# An antibody interface on a GNAT acetyltransferase

The target is a GNAT family acetyltransferase from Sphingomonadaceae, possibly a single domain of it: MEIRLAQPNEYKTIAAIWYESASLMDGGAPALDDPRTLLDRISIENGWCLNVAVVDGHIVGLLATIPEQGILDQLFVAPDAQRQGIGAALLDEAKRQLATGFTLRTPVTNAAGHRFYERHGLRVVEDTAHPITGAAVRCFGWKQ

The starting binder is an antibody Fv: VH: EVQLVESGGGLVQPGGSLRLSCAASGFTVDDYYIHWVRQAPGKGLEWVGWINANDGRTDYADSVKGRFTISADTSKNTAYLQMNSLRAEDTAVYYCARSYGFFNYWGQGTLVTVSS VL: DIQMTQSPSSLSASVGDRVTITCRASQDVYFNLAWYQQKPGKAPKLLIYSDDTLESGVPSRFSGSGSGTDFTLTISSLQPEDFATYYCQQYLNGRYTFGQGTKVEIK

Folding the sequences together gives this model.
């Protein structure tokens, strides 16, 4: 398994993984009706550091961080690529990039995500409303 | 090396049953969805179904739903296709495949002939 | 399920020809489009996934284009080993459908 920066010719594959994985998350993700919206977000300069996980020459996961803000913005693994430690590897890359600490938001309904983050050393900071969608989110924090 | 090897094909009468096996090597079946895809003689490809061997979830094409069952034995690294109430239109070469949404590894196929 | 319609059903071409095969989905497949090559008596081989991403080890004369519902596989200069049947396939939301296939034959 290789973790590396995404290349622009991979953004369609990344958007497809993001859309499918977010759609299957407990409670779903708001505003994910069209993967082309996700492609536009990936393609627009937004302060992201975008990495991919590669297994057998294929992208199977994505990590988007905003290092200037100490934020893990997106972490998704392809539904078909389970039980290979891909989520943990992407989270370890986030810890490497954001060594002083970071925060993330996930829907309060995302029970599997909550267990995953807690298992990997993140703690709940607060529950609040998503600044764009108004949906209830749980904020996690990590510090070395 | 990733390999998938189908077996269990043969001649069966209409209404009969047959079980196909897909033996995997070079990877663990519970790390991937395993699919069955069939091809009738001289015809195109038709997806049959998949199993997630990790949690046992399956899905099937409408043409086989209720008659075919996909299972896996992770201790043998093998997936199975149980075919019941077979019809002449089920005559095909049956492939198993490994997926990341698309099928990048395929077995060689096994022929099932449903005929009186 | 999403229907996939290929055109043409067959074509005849000479070595060196530029070949185009089209595929239309009954609804948007959102980057979940693959192309396969199949030779007689063999399993299919993946050529392209995510609409236009070339699988490793596939020659650069193969390319995919299109989006949404309309897709094209192009072989820029046909080689003797390219005479085969080609299939498009959608893989959106854990459901899978193939086009009916396009047979590419020697003229």

The site has a helical side, including K12, T13, A16, Y19, E20, P35 and R36, and a side of strands and loops, including D56, H58, V60 and P79 through Q84. Antibody residues are marked VH or VL, and unmarked residues belong to the target. Numbering runs sequentially along each chain.

All structures and binding effects here are computed predictions, not experimental findings. Each design is compared with the reference, the best design so far.

## Polar contacts across the site

How would you rate Y to L at VH position 32, with Y to D at VH position 100, for affinity? Strongly negative, the model predicts. In the reference, VH Y32 hydrogen-bonds to D56, while VH Y100 rests against H58, V60 and A81. The new design has no reliable pose. Leucine cannot make that hydrogen bond, and aspartate brings negative charge near D56 and D80, so either swap could be responsible.

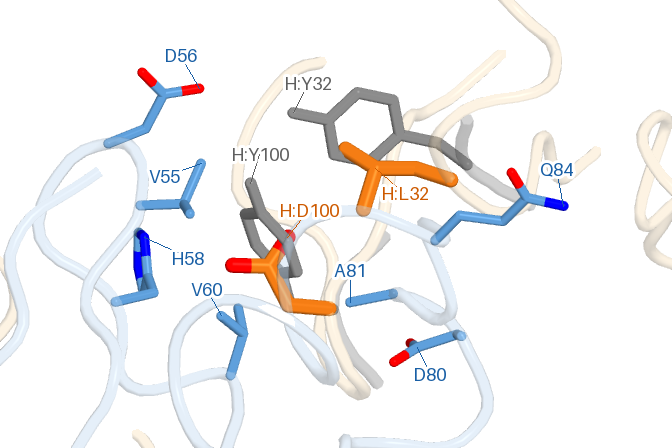
VH Y to L at position 32 and Y to D at position 100 near D56, H58, V60 and A81, with old side chains gray, new ones orange and target residues blue. Dashes in these pictures mark polar contacts in a single prediction; the text follows the consensus of the predictions, so the two can differ.

What happens to recognition with D to V at VH position 30 and D to R at VL position 28? Predicted recognition suffers badly. VH D30 forms a salt bridge with R83, and VL D28 forms one with R36. After the swaps, the model cannot place the antibody with confidence. Valine has no charge and arginine may repel R36, though their effects cannot be separated.

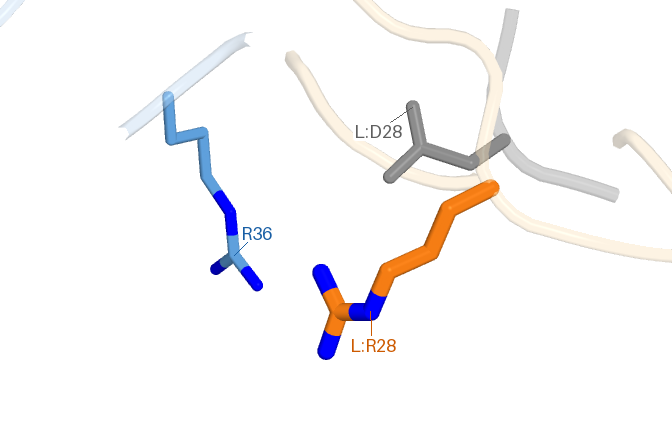
VL D to R at position 28, beside R36.

Relative to the reference, would S to Y at VH position 99 and S to L at VL position 50 raise or lower binding? Lower it sharply, by prediction. VH S99 hydrogen-bonds to D80 and VL S50 to T13, and no dependable pose emerges without them. Serine can bond in tight spaces, so crowding by either larger residue is plausible.

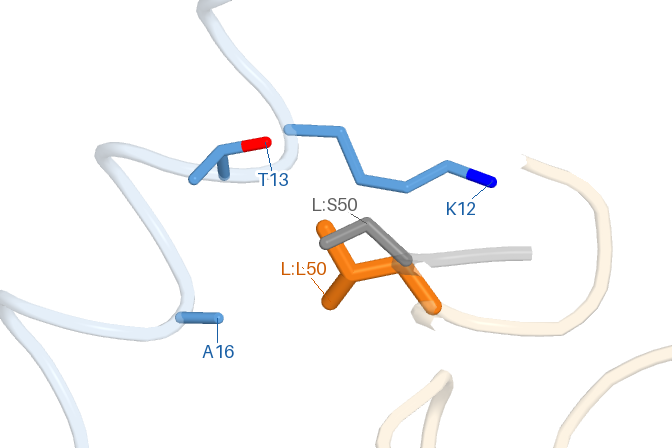
VL S to L at position 50, near K12, T13 and A16.

Is binding better after S to L at VH position 99 and E to Q at VL position 55? No, it is predicted to be far worse. The original residues hydrogen-bond to D80 and H58 respectively, and the new arrangement is uncertain. Leucine offers D80 no side-chain donor, while glutamine can still hydrogen-bond but lacks glutamate's charge. Either loss might matter.

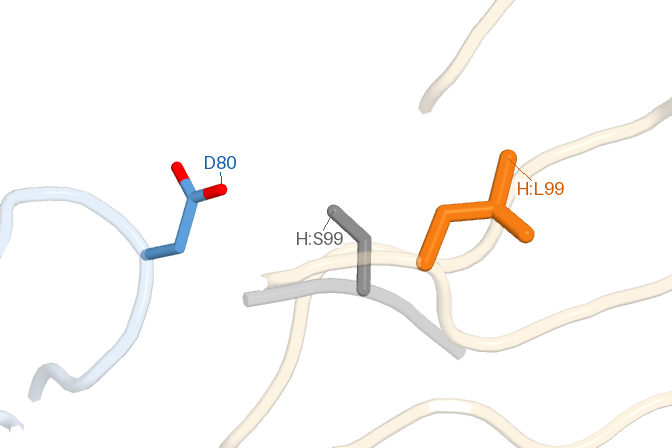
VH S to L at position 99 beside D80, with the variant laid onto the earlier design's pose.

## Aromatic side chains and their neighbours

Is Y to R at VL position 30 positive, negative or null for affinity? Very negative, according to the model. VL Y30 lies against P35 and R36, and this swap alone leaves no convincing pose. A likely explanation is that arginine covers the proline poorly and puts positive charge beside R36.

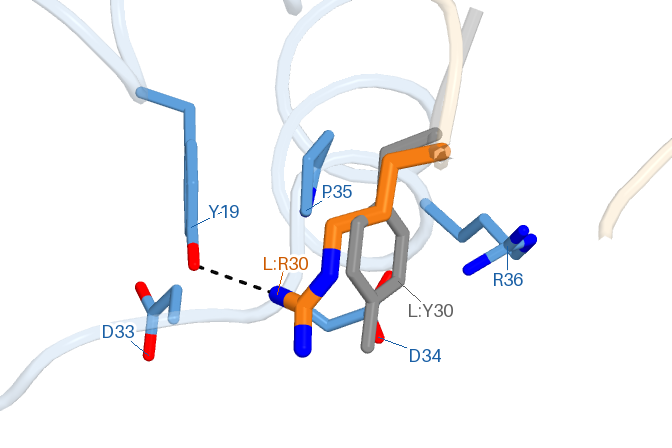
VL Y to R at position 30, near Y19, D34, P35 and R36.

How does Y to A at VH position 100 affect recognition? It looks essentially the same in the prediction. The ring's contacts with H58, V60 and A81 disappear, and alanine only grazes D80. Meanwhile, VH Y32 settles against A81 and Q84, and VH D31 gains a backbone hydrogen bond with Q82, which may compensate. The earlier failure with aspartate here therefore probably reflects its charge or the accompanying swap, more than the missing ring.

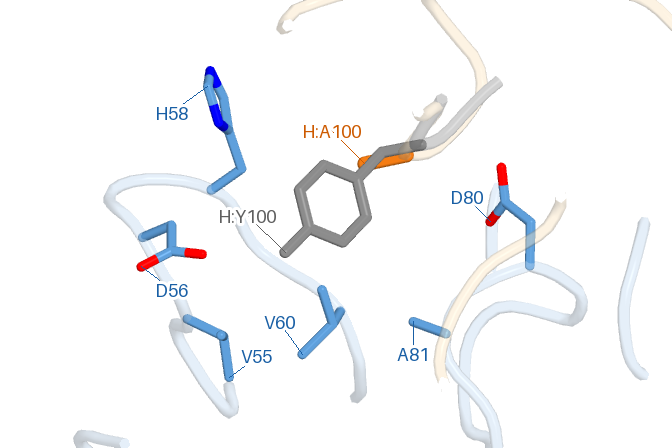
VH Y to A at position 100, near H58, V60, D80 and A81.

Would N to L at VH position 54 and E to Y at VL position 55 be expected to raise or lower binding? Lower it greatly, most likely. VH N54 touches and hydrogen-bonds to R83, and VL E55 bonds to H58. The new design yields no trustworthy pose. Leucine lacks the polar amide and tyrosine may crowd H58, but neither is tested alone.

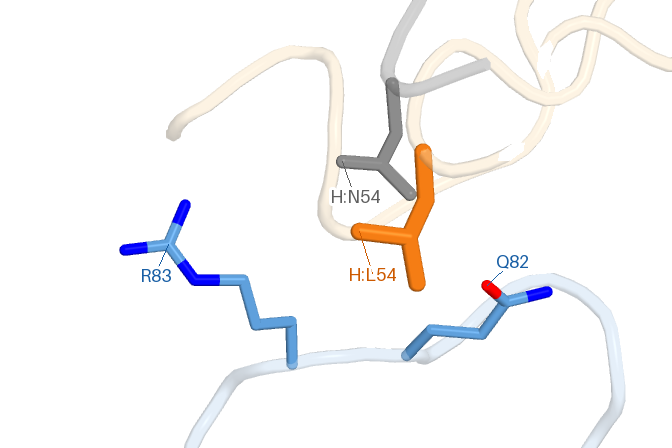
VH N to L at position 54, beside Q82 and R83.

Is binding better after Y to W at VH position 33 and N to T at VH position 104? Better, yes, in the model, and this design becomes the reference. The tyrosine lies against D80, whereas the broader tryptophan also reaches P79. Threonine makes less contact with H58 than asparagine does. Nearby, VH Y32 gains contact with Q84, and VH Y100 trades its contact with A81 for a hydrogen bond to D56. Covering the proline may help, but the gain belongs to the pair.

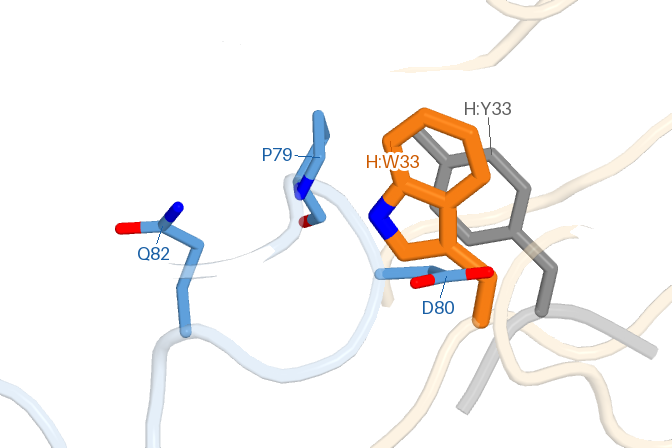
VH Y to W at position 33, near P79, D80 and Q82.

How would you rate Y to H at VH position 105, with F to Q at VL position 31? Strongly negative for predicted affinity. VH Y105 merely brushes D56, but VL F31 nestles among K12, A15, A16's neighbourhood, P35, R36 and L39. With both replaced, the pose is unresolved. Putting a polar amide on that largely nonpolar patch is the likelier cause, though the histidine may contribute.

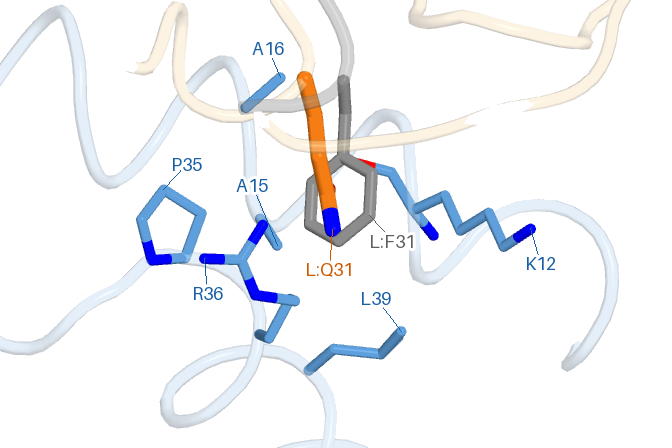
VL F to Q at position 31, among K12, A15, P35, R36 and L39.

What does Y to G at VH position 100 do to recognition? Computed recognition stays about the same, so the reference keeps its tyrosine. Glycine gives up the bond to D56 and the contacts with H58 and V60, and only skims D80. Across the interface, VL Y30 shifts from Y19 toward R36, and VL G94 loses its backbone bond to E20. As with alanine, the ring appears dispensable.

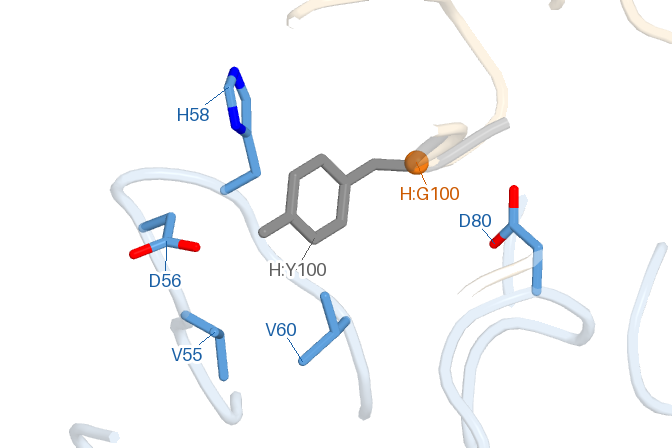
VH Y to G at position 100, near D56, H58, V60 and D80.

## The light chain and the target's helices

Would N to T at VL position 32 and E to T at VL position 55 raise or lower binding? Lower it, the model suggests. At VL position 32, both residues make only glancing contact with A16 and E20. VL T55, however, has no lasting target contact, where glutamate bonds to H58. The bonds from VH Y100 to D56 and VL G94 to E20 also go, but they vanish in the glycine design without evident cost. That points toward the shortened VL position 55, without proving it.

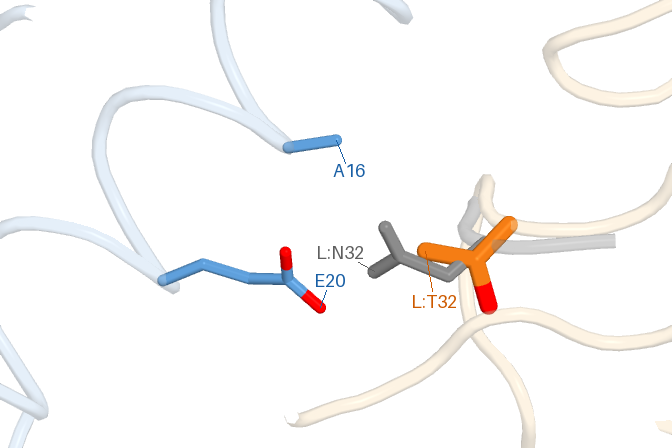
VL N to T at position 32, near A16 and E20.

Is binding better after Y to L at VL position 30? Not better; it is predicted to be about unchanged, and the swap is not kept. Leucine lies against Y19 and P35 just as tyrosine does in the current reference, although some contacts of VH Y100 and VL G94 shift or disappear. Taken with the arginine result, this suggests that nonpolar bulk suffices here.

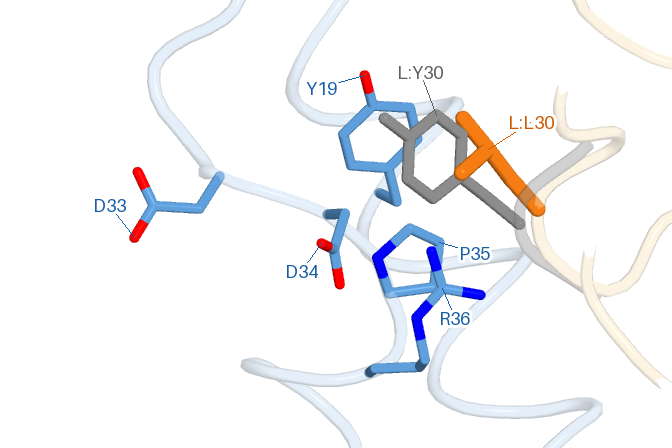
VL Y to L at position 30, near Y19, P35 and R36.

Is G to R at VL position 94 positive, negative or null for affinity? Positive, most likely, and the reference now takes this predicted gain. Glycine offers a backbone hydrogen bond to E20, whereas arginine reaches out to lie against L24. VL N93 loses its own backbone bond to E20, and VL Y30 leaves Y19. Arginine's long hydrocarbon stem plausibly repays these losses by covering the leucine, and its charge may suit the acidic surroundings.

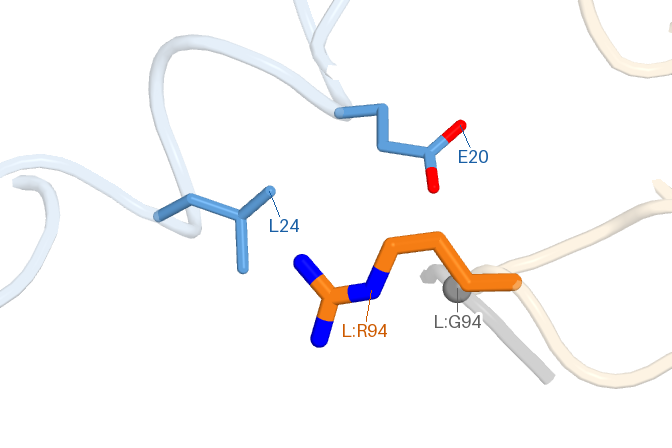
VL G to R at position 94, near E20 and L24.

How is recognition affected by W to V at VH position 33 and N to F at VL position 32? Predicted recognition improves, and both swaps enter the reference. VL N32 scarcely reaches A16, but phenylalanine fits against A16, Y19, E20 and P35. Valine gives up tryptophan's contact with P79, stays against D80 and adds a backbone hydrogen bond to it. VH D30 gains a salt bridge with R83 and VH D31 a backbone bond with Q82, while hydrogen bonds to Q84, R83 and D56 are lost. Filling the space between the helices is an appealing explanation, though neither swap is isolated. A large ring at VH position 33 is evidently not required in this setting.

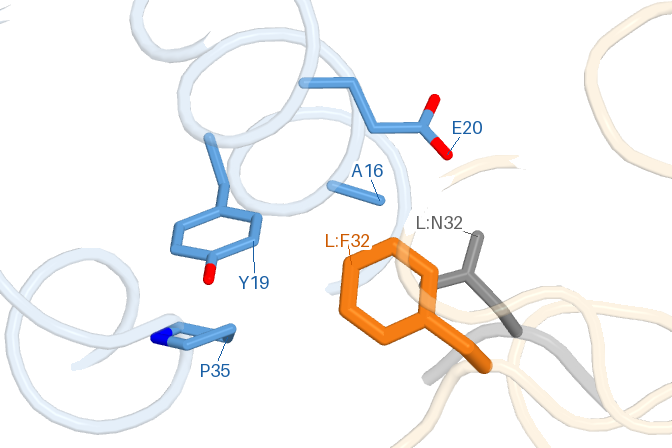
VL N to F at position 32, among A16, Y19, E20 and P35.

## What the target favors

This last reference is the best design overall, with a confidently modelled interface and predicted binding far better than at the start. It carries VH V33 and T104 with VL F32 and R94, and its VL R94 also forms a salt bridge with D80.

Its sequence is: VH: EVQLVESGGGLVQPGGSLRLSCAASGFTVDDYVIHWVRQAPGKGLEWVGWINANDGRTDYADSVKGRFTISADTSKNTAYLQMNSLRAEDTAVYYCARSYGFFTYWGQGTLVTVSS VL: DIQMTQSPSSLSASVGDRVTITCRASQDVYFFLAWYQQKPGKAPKLLIYSDDTLESGVPSRFSGSGSGTDFTLTISSLQPEDFATYYCQQYLNRRYTFGQGTKVEIK

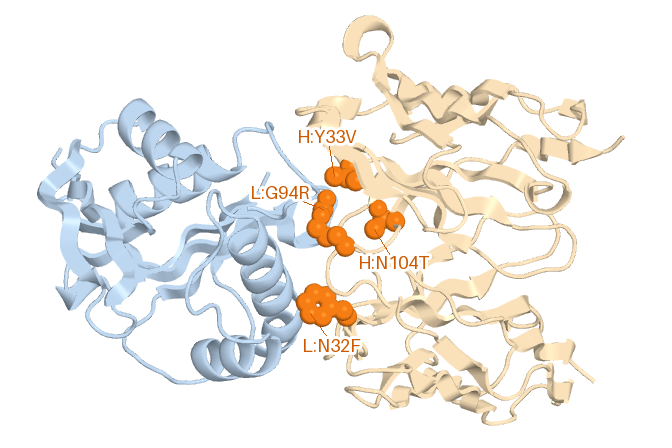
The whole final complex, with the target pale blue, the binder pale orange and side chains that differ from the start shown as orange spheres.

On the helical side, the predictions favor nonpolar cover around A15, A16, Y19, P35 and L39: phenylalanine at VL positions 31 and 32, and tyrosine or leucine at VL position 30. Arginine at VL position 94 adds reach to L24 and a charge partner for D80.

They also favor keeping the polar network, although the evidence comes from paired swaps or modelled contacts alone. VH D30, VL D28, and VL D51 and D52 meet R83, R36 and K12 respectively, while VH R98 meets D56. Small serines at VH position 99 and VL position 50 bond to D80 and T13, and VL E55 bonds to H58. The backbone of VH positions 31, 33 and 101 holds the loop from D80 to Q82, whereas the side chain at VH position 100 can shrink with little predicted cost.

The clearest thing to avoid is arginine at VL position 30, beside R36. More tentatively, the predictions argue against bulk in place of those serines, a polar residue at VL position 31, replacing VL E55, and an acid at VH position 100.